# Editing an antibody against dTDP-4-dehydrorhamnose 3,5-epimerase

Our target was bacterial dTDP-4-dehydrorhamnose 3,5-epimerase: MKFEELSLSGAYLIHFDPFQDHRGSFSRIFCQEAFKREGLEHHFSQVNISFNKSKNTLRGLHFQISPYEEVKLISCTKGSVFDVIVDLRKDSKTYGKWQSVELSQKCSQALYVPKNFAHGFKTREDESELLYLISSPYIQNAAAGIYWRDPTLKIEWPDGPPILSSRDSELPKFTEVF

We began with this antibody Fv, numbered sequentially along each chain: VH: QVQLQQSDAELVKPGASVKISCKASGYTSFANTMHWAKQKPEQGLEWIGYIIAWSGFTKYNEKFKGKATLTADKSSSTAYMQLNSLTSEDSAVYFCKRQGQDHWGQGTTLTVSS VL: DIQMTQSPASLSVSVGETVTITCRASENIDEEVAWYQQKQGKSPQLLVYAASQLADGVPSRFSGSGSGTQYSLKINSLQSEDFGSYYCQHYYTSLRTFGGGTRLEIK

A model of the two together, with the target as the first chain:
């Protein structure tokens, strides 16, 4: 298991090595001891699956406000997604910067998203599925977000009209919150 | 399915102030933006402004600056709109609206009469 | 300020007819427009967002379309429960504005 720090400090792309044989593969996407040794969050209270019926499904950008900030470990178990993180830490050198990662069933990678990042994705294939490990429970009154096509962030999403929830279509702009 | 409960109708005299409340409950996130709108009898909707409860950020339609003040109390999941220096032109139904899915309050009727 | 010019202001129609309501923005709003229905004495309810995406639970006889500065709400085969007022609203900037409204009445 290799930990690659991304350009947004504290976010990691984690490369895992599936055990393979003639029946298929066995993948360890999380190891508490390895994460602890790297100084990362190693207690996750929720495991969630996001199933997305159609290509171009866009969810985000989401985060939870203090004191319910989330660390997320995200892997793609089926299909592929264009995954986006945004640094919301006001004292960070990369405050207000975004980065994308392509996550897919084939990539043997997981994305570690530290606290105070916004997260979202756009599906690249029908029936794309993400597995989340999350360090905090979902708290409805703490659930916040930033508009996916924010004019300040200027995230370079893949082409194609997005399929959005009504909630995500009306999330506030970055400058209206930060 | 009412997720935003507004305070009761108000009858007030010109020159007074009034504070209308909007309490969020259920699956509606209080961290999201709360909008306010005005509707005079048999007239259209007019946007007043919004507040983002967790940050305290506000934005107002220029027409309502000085007239309306938006606040929020995170612990009670309640947003407030205070209207100052009331005149008969302020007589209307006032709505709160949560950003996202169709989450409007039931409306609060304000009558300004001498 | 982005103005939303909505037409017609009122329309008298019968059950079963097809209606189109239009909304023109004073500048490009990149499909960041919503449509609301308001029945008399009630609060508004969302019908369409992102110009063309139907809100949950809204009948498929409602549809939205448009781009740039020109947007429409279409109601196919009107039902008795569809009479009321309709409003467009842009959310392209933080200074939101509503269209003037369309009152849809029974002929």
């Amino acid at each position: 298991m290799k930990f690659e720090e991304l350009s947004l400090s504290g976010a990691y792309l984690i490369h895992f090595d599936p055990f393979q044989d003639h029946r298929g593969s066995f993948s360890r996407i999380f190891c508490q001891e390895a994460f602890k040794r790297e100084g990362l969050e190693h207690h996750f209270s929720q495991v969630n699956i996001s199933f997305n019926k159609s290509k171009n499904t866009l969810r985000g950008l989401h985060f939870q406000i203090s004191p319910y900030e989330e660390v997320k470990l995200i892997s793609c178990t089926k299909g592929s997604v264009f995954d986006v993180i945004v640094d919301l830490r006001k004292d960070s050198k990369t405050y207000g910067k975004w980065q994308s990662v392509e996550l897919s069933q084939k990539c043997s990678q997981a994305l570690y998203v530290p606290k105070n990042f916004a997260h979202g994705f756009k599906t690249r294939e029908d029936e794309s599925e993400l597995l989340y490990l999350i360090s905090s429970p979902y708290i409805q009154n703490a659930a916040a977000g930033i508009y996916w096509r924010d004019p300040t962030l200027k995230i370079e999403w893949p082409d194609g009209p997005p399929i959005l929830s009504s909630r995500d279509s009306e999330l506030p702009k970055f400058t209206e919150v930060f | 399915q009412v997720q935003l409960q507004q305070s009761d109708a108000e009858l007030v005299k010109p020159g007074a102030s009034v504070k209308i409340s909007c309490k969020a409950s259920g699956y509606t996130s209080f961290a999201n933006t709360m909008h306010w709108a005005k509707q005079k009898p048999e007239q259209g909707l007019e946007w007043i402004g919004y507040i983002i409860a967790w940050s305290g950020f506000t934005k107002y339609n220029e027409k309502f600056k000085g007239k309306a003040t938006l606040t929020a109390d995170k612990s009670s999941s309640t947003a407030y709109m205070q209207l100052n220096s009331l005149t008969s032109e302020d007589s209307a139904v006032y709505f709160c609206k949560r950003q996202g899915q169709d989450h409007w309050g039931q409306g609060t009727t304000l009558t300004v009469s001498s | 300020d982005i103005q939303m010019t909505q037409s017609p202001a009122s329309l008298s129609v019968s059950v079963g007819e097809t209606v189109t309501i239009t909304c023109r923005a004073s500048e490009n709003i990149d499909e960041e427009v919503a449509w609301y229905q308001q029945k008399q004495g009630k609060s508004p309810q969302l019908l369409v967002y992102a110009a063309s995406q139907l809100a949950d639970g809204v009948p498929s006889r409602f549809s939205g379309s448009g781009s740039g500065t020109q947007y429409s709400l279409k109601i196919n085969s009107l039902q008795s429960e569809d009479f009321g007022s309709y409003y467009c609203q842009h959310y392209y900037t933080s200074l939101r504005t509503f269209g003037g409204g369309t009152r849809l009445e029974i002929k």

Every structure and every gain or loss in binding was a computed prediction, unchecked by experiment.

## Around the target's Ile65, Leu164 and Glu170

The first step combined heavy Phe30Ile/Gln101Gly with light Gln53Leu. Phe30 lay against target Asn141, bonding through its own backbone, Gln101 grazed target Ser166 and Arg167, and Gln53 hydrogen-bonded to the target backbone at Pro162 and Leu164. The calculation strongly disfavored the combination, so the starting design remained our reference, the best so far. Ile30 and Leu53 still packed against the target, but the hydrogen bonds were gone, a plausible cost.

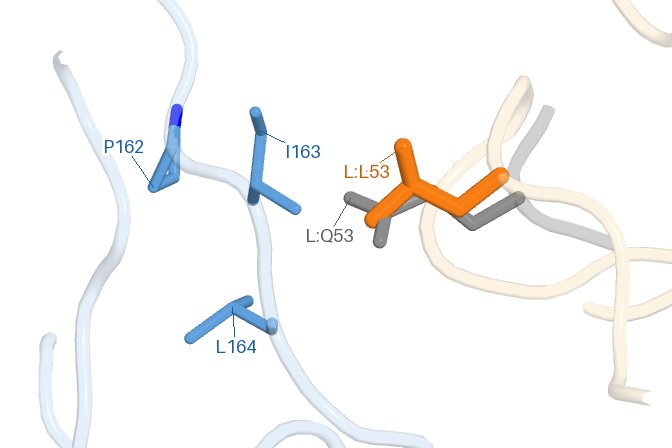
Light Gln53Leu beside target Pro162, Ile163 and Leu164, with the old side chain gray, the new one orange and the target blue. Each close-up shows one of several predicted models, with close polar atoms joined by dashes; the text counts only contacts that most of the models share.

Next came heavy Ser55Met/Gly100Tyr with light Glu32Ile. Ser55 brushed target Val177, the Gly100 backbone bonded to target Glu170, and Glu32 engaged target Tyr147, Arg149 and Lys173. This variant ranked far lower. It could not be placed reliably, so lost salt bridges and crowding at the glycine were only suspects.

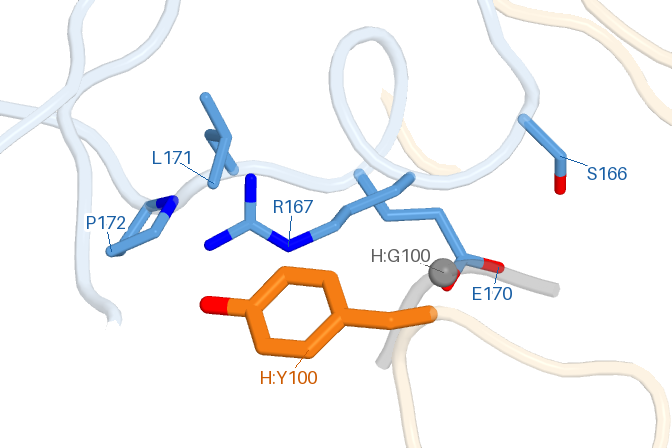
Heavy Gly100Tyr near target Arg167, Glu170 and Pro172.

Heavy Phe30Glu/Trp54Tyr changed the ring on target Asn141 and another on target Phe63, Ile65, Val177 and Phe178. The pair was predicted to improve binding and became the reference. Glu30 now rested on target Ile65 and Ala143, and Tyr54 on target Ile65, Ala144 and Val177, while light Arg96 gained a salt bridge to target Glu170. Perhaps smaller side chains let the antibody settle differently, though neither edit could claim the credit alone.

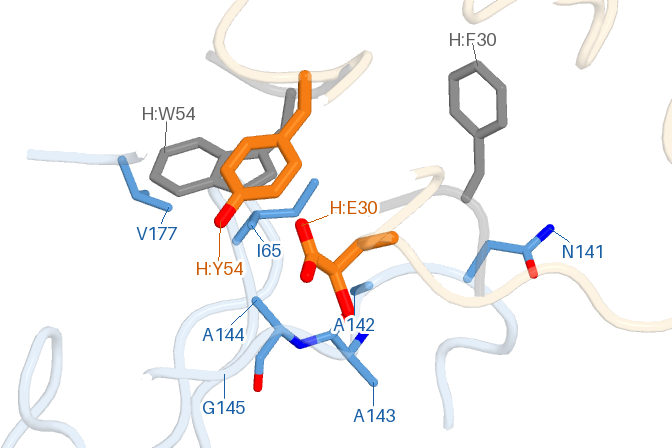
Heavy Phe30Glu/Trp54Tyr among target Ile65, Asn141, Ala143, Ala144 and Val177.

On that background came heavy Gln99Gly and light Glu32Asp/Val33Leu. Gln99 bonded to the backbone of target Glu170, Glu32 held target Tyr147 and Arg149, and Val33 had no lasting contact. The result ranked higher, and all three edits were carried forward. Asp32 kept the hydrogen bond and salt bridge, Gly99 largely let go, and heavy Ser55 settled onto target Val177. The contacts did not clearly explain the gain, although glycine may have eased the loop.

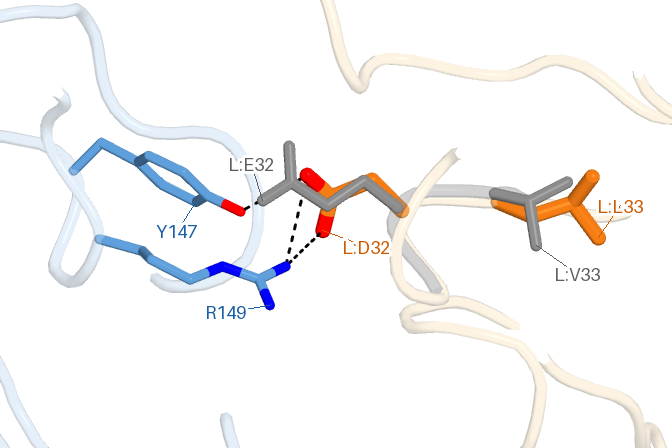
Light Glu32Asp/Val33Leu with target Tyr147 and Arg149.

Heavy Gly99Asn/Asp102Asn then altered the glycine skimming target Glu170 and an aspartate with no steady partner. These edits were expected to hurt and were dropped. Yet Asn99 restored the bond to the target's Glu170 backbone, and Asn102 grazed target Ser166. Twice, then, the design with that bond had ranked lower, suggesting that it was dispensable.

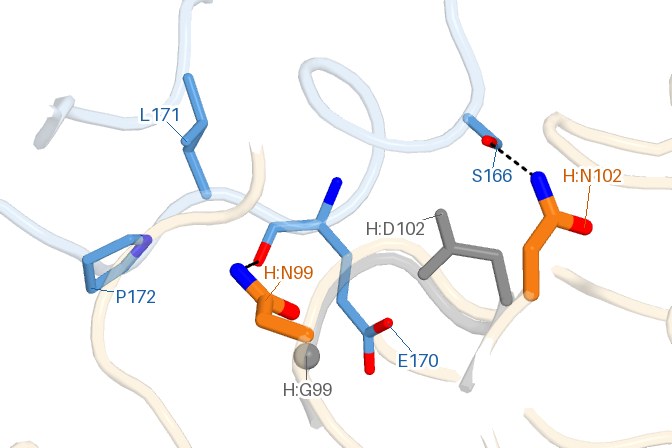
Heavy Gly99Asn/Asp102Asn near target Ser166 and Glu170.

## Along the target's Arg167 to Val177

The next step joined heavy Thr28Ser/Ser55Pro to light Ser94Phe. Thr28 brushed target Gln140 and Asn141, and both serines hydrogen-bonded to target Glu176, Ser55 to its backbone. The calculation disfavored the change. Pro55 lay on target Val177, and Phe94 on target Lys173 and Glu176. Neither side chain could donate a hydrogen bond, and new contacts elsewhere apparently did not compensate.

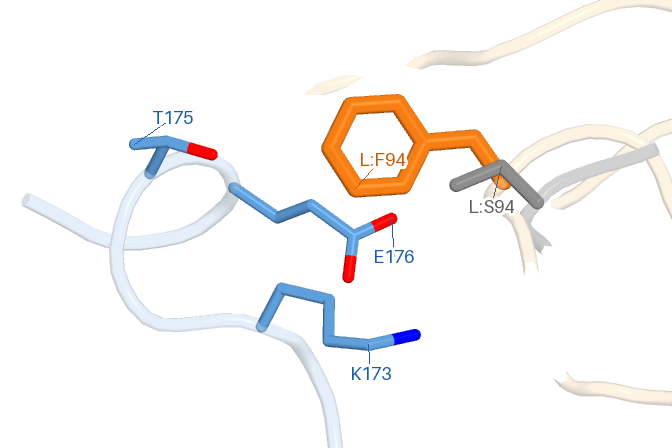
Light Ser94Phe beside target Lys173, Thr175 and Glu176.

What about heavy Asn32Asp with light Gln53Leu? Asn32 scarcely reached target Pro172, while Gln53 still bonded to the target backbone at Pro162 and Leu164. Predicted binding was essentially unchanged, and the reference stayed. Asp32 formed a salt bridge with target Arg167, but Leu53 offered only packing, and light Asp30 lost its bridge to target Arg149. Gains and losses may have cancelled.

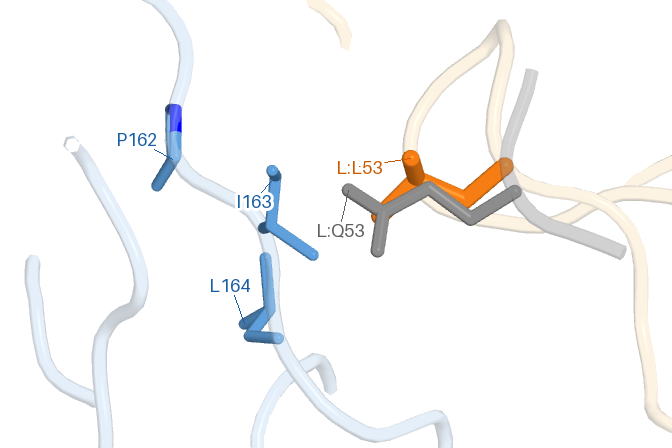
Light Gln53Leu against target Pro162, Ile163 and Leu164.

Heavy Tyr50His/Phe57Tyr exchanged two rings resting on target Glu176, the first also hydrogen-bonded to it. The variant ranked about level and was not kept. His50 preserved the bond and Tyr57 the packing, so these swaps seemed conservative enough, even though light Asp30 again lost its salt bridge.

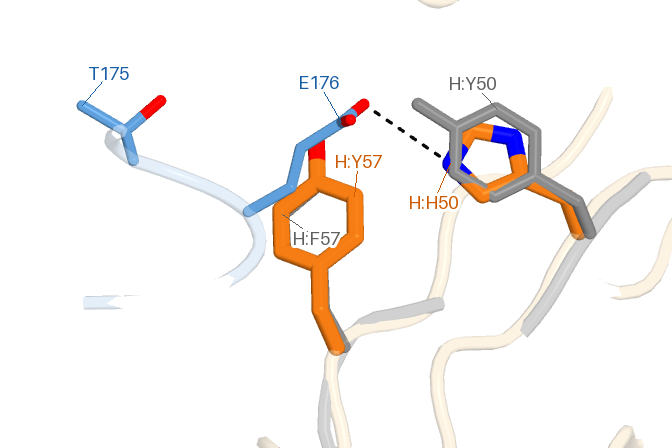
Heavy Tyr50His/Phe57Tyr with target Thr175 and Glu176.

Heavy Gly100Ile and light Tyr91Ala/Arg96His all concerned target Glu170, which took a backbone hydrogen bond from Gly100, packing from Tyr91 and a salt bridge from Arg96. Together they were predicted to impair binding severely. No trustworthy structure emerged, but alanine lacks the ring and histidine is mostly uncharged, so the glutamate probably lost much of its support.

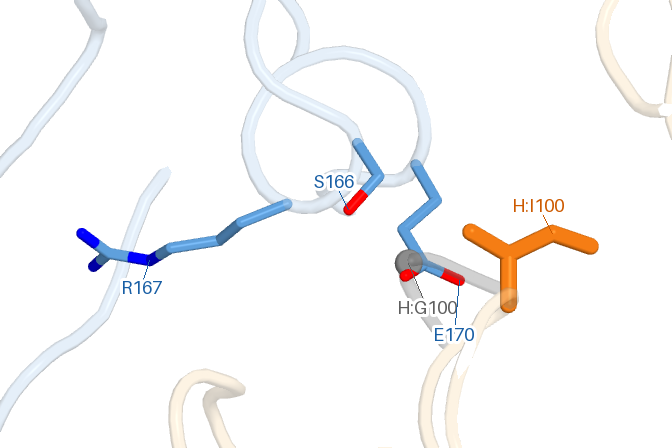
Heavy Gly100Ile near target Ser166, Arg167 and Glu170.

Then came heavy Thr28His/Ser55Gly/Gly100Tyr. Thr28 skimmed target Gln140 and Asn141, Ser55 held target Glu176 and Val177, and Gly100 bonded to target Glu170. This set ranked far below the reference. Tyr100 turned to target Arg167, Gly55 lost contact, and light Arg96 gave up its bridge to target Glu170. Bulk at position 100 may have disrupted the arrangement around that glutamate.

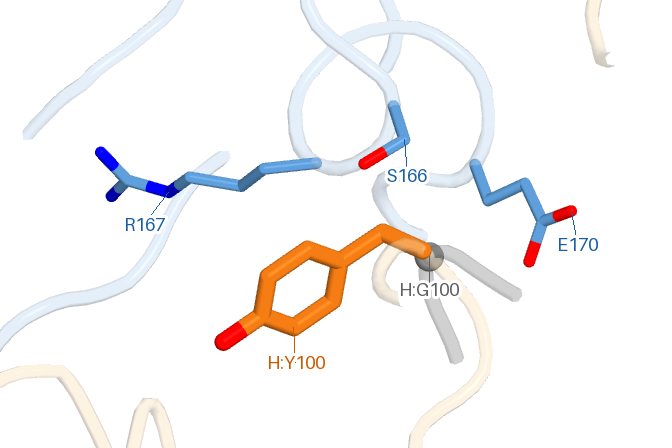
Heavy Gly100Tyr with target Ser166, Arg167 and Glu170.

## The antibody's CDR1 loops and their surroundings

The following step combined heavy Thr28Phe/Asn32Asp/Gln101Gly with light Asp30Tyr. The three heavy residues touched the target faintly at most, whereas Asp30 met target Arg149 through packing, a salt bridge and a backbone hydrogen bond. The calculation favored this design, and it became the reference. Heavy Asp32 paired with target Arg167, and heavy Arg98 packed against that same arginine, their like charges perhaps tempered by the new acid. Phe28 and Gly101 only grazed the target, and light Tyr30 kept just the backbone bond. The new bridge was a tempting explanation, but it had appeared earlier without a net gain.

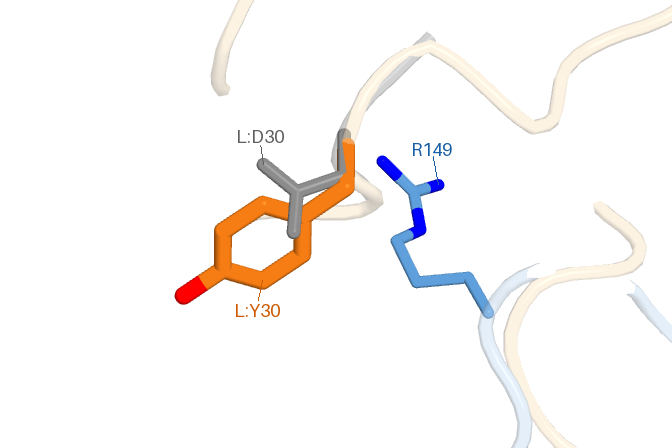
Light Asp30Tyr beside target Arg149.

Heavy Ser29Tyr came with light Tyr92Gln. Ser29 nestled against target Asn141 and Ala142 and bonded to the backbone of target Ala143, while the Tyr92 backbone bonded to target Lys173. The pair was expected to hurt binding. Tyr29 found no steady partner, Gln92 made only glancing contact, and heavy Tyr27 and Glu30 lost their packing. A ring probably did not fit where serine had.

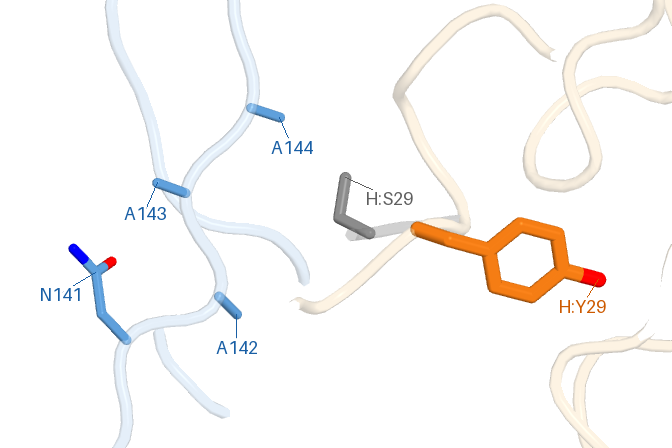
Heavy Ser29Tyr along target Asn141 to Ala144.

Heavy Ser55Asp/Phe57Ile/Gly100Arg changed two partners of target Glu176 and the glycine bonded to target Glu170. It was heavily disfavored by the calculation. Without a dependable structure, we could only suspect repulsion between Asp55 and target Glu176, or too little room for arginine.

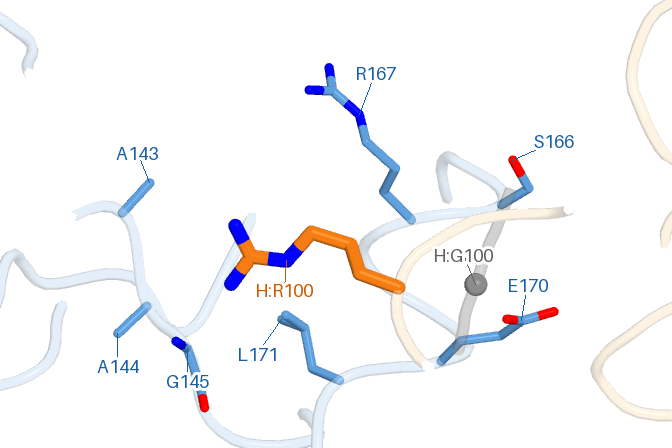
Heavy Gly100Arg among target Ala144, Arg167 and Glu170.

Heavy Ser29Asp and light Tyr91Gly replaced the serine bonded to target Ala143 and the ring on target Glu170. The design ranked much lower. The antibody shifted, leaving Asp29 loosely near target Ala143 and Arg167 and the Gly91 backbone bonded to target Lys173. Fresh contacts, including a salt bridge from light Glu31 to target Arg149, apparently could not replace the original fit.

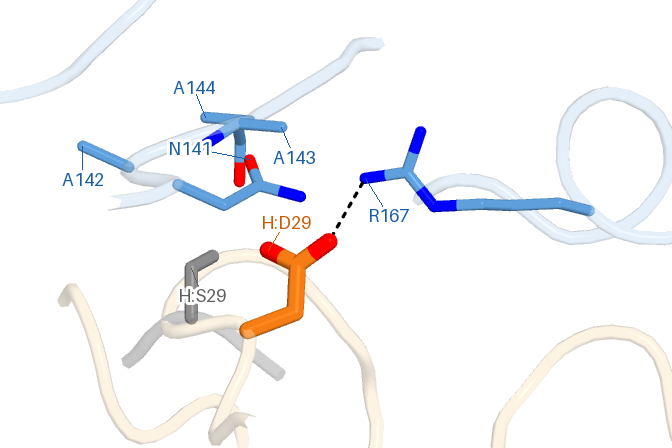
Heavy Ser29Asp near target Asn141, Ala143 and Arg167.

Another step paired heavy Ser55Glu/Phe57Ile with light Tyr49Phe/Arg96Asn. Both heavy residues contacted target Glu176, Tyr49 bonded to the backbone of target Leu164, and Arg96 bridged to target Glu170. These edits were predicted to impair binding greatly. The placement was too uncertain to read, but removing a hydroxyl and a positive charge while adding an acid near target Glu176 offered several possible causes.

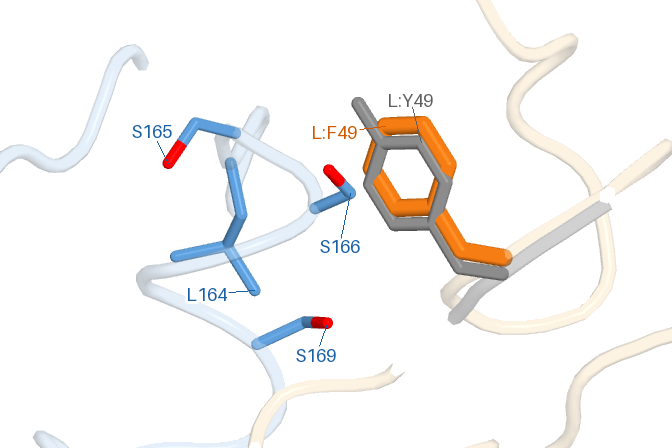
Light Tyr49Phe, overlaid on the reference pose, with target Leu164, Ser165, Ser166 and Ser169.

Heavy Ser29Leu/Glu30Leu/Phe57Trp/Gly101Leu altered residues touching target Ala143, Ile65, Glu176 and, faintly, Arg167, respectively. The variant ranked lower. Leu30 and Trp57 kept their partners and Leu101 reached target Glu170, but Leu29 lost steady contact. As with tyrosine and aspartate there, losing the small hydrogen-bond donor was a likely contributor.

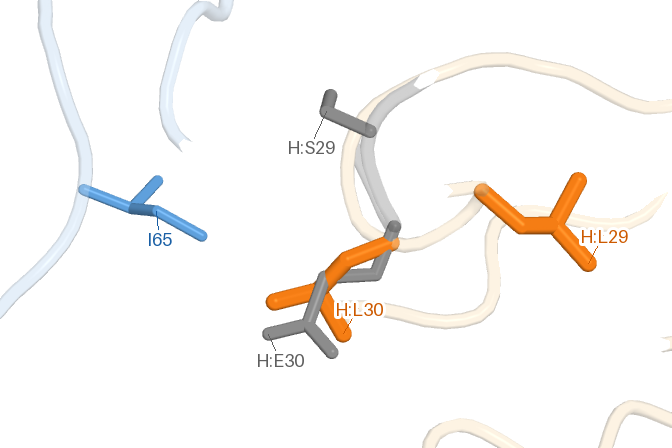
Heavy Ser29Leu/Glu30Leu near target Ile65, with the reference antibody overlaid on the new pose.

## The whole interface

The best design carried heavy Thr28Phe/Phe30Glu/Asn32Asp/Trp54Tyr/Gln99Gly/Gln101Gly and light Asp30Tyr/Glu32Asp/Val33Leu. It ranked far above the start, with a confidently modelled interface.

Its sequence was: VH: QVQLQQSDAELVKPGASVKISCKASGYFSEADTMHWAKQKPEQGLEWIGYIIAYSGFTKYNEKFKGKATLTADKSSSTAYMQLNSLTSEDSAVYFCKRGGGDHWGQGTTLTVSS VL: DIQMTQSPASLSVSVGETVTITCRASENIYEDLAWYQQKQGKSPQLLVYAASQLADGVPSRFSGSGSGTQYSLKINSLQSEDFGSYYCQHYYTSLRTFGGGTRLEIK

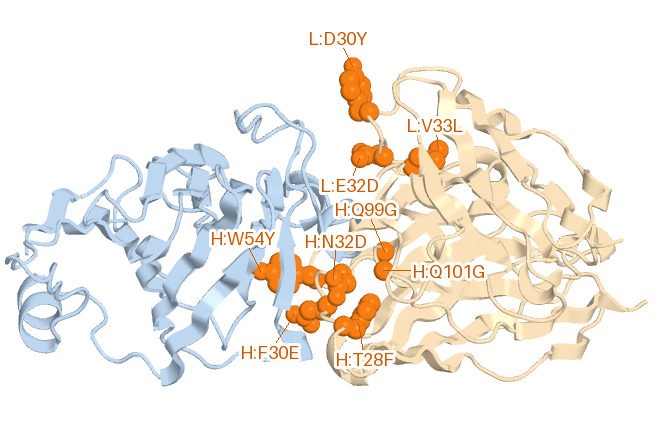
The final complex, with the target pale blue, the antibody pale orange and side chains that differ from the start as orange spheres.

So what did this target want? The predictions favored complementary charges: heavy Asp32 for target Arg167, light Asp32 for target Arg149, and light Arg96 for target Glu170, supported by the light Tyr91 ring and the heavy Gly100 backbone. They favored hydrogen-bond donors facing the target's backbone, small at heavy Ser29 and Ser55 and longer at light Tyr49 and Gln53. Heavy Tyr50 and light Ser94 supplied donors to target Glu176, while heavy Tyr54 covered hydrophobic target Ile65 and Val177. Similar rings seemed tolerated at heavy 50 and 57.

Because edits always came in groups, each positional lesson remained an inference. Still, every design replacing heavy Gly100, Ser29 or Ser55, or light Tyr91 or Arg96, ranked lower. The predictions favored leaving those residues alone, above all keeping bulk out of heavy position 100, and generally avoiding trades of polar contacts for hydrophobic packing.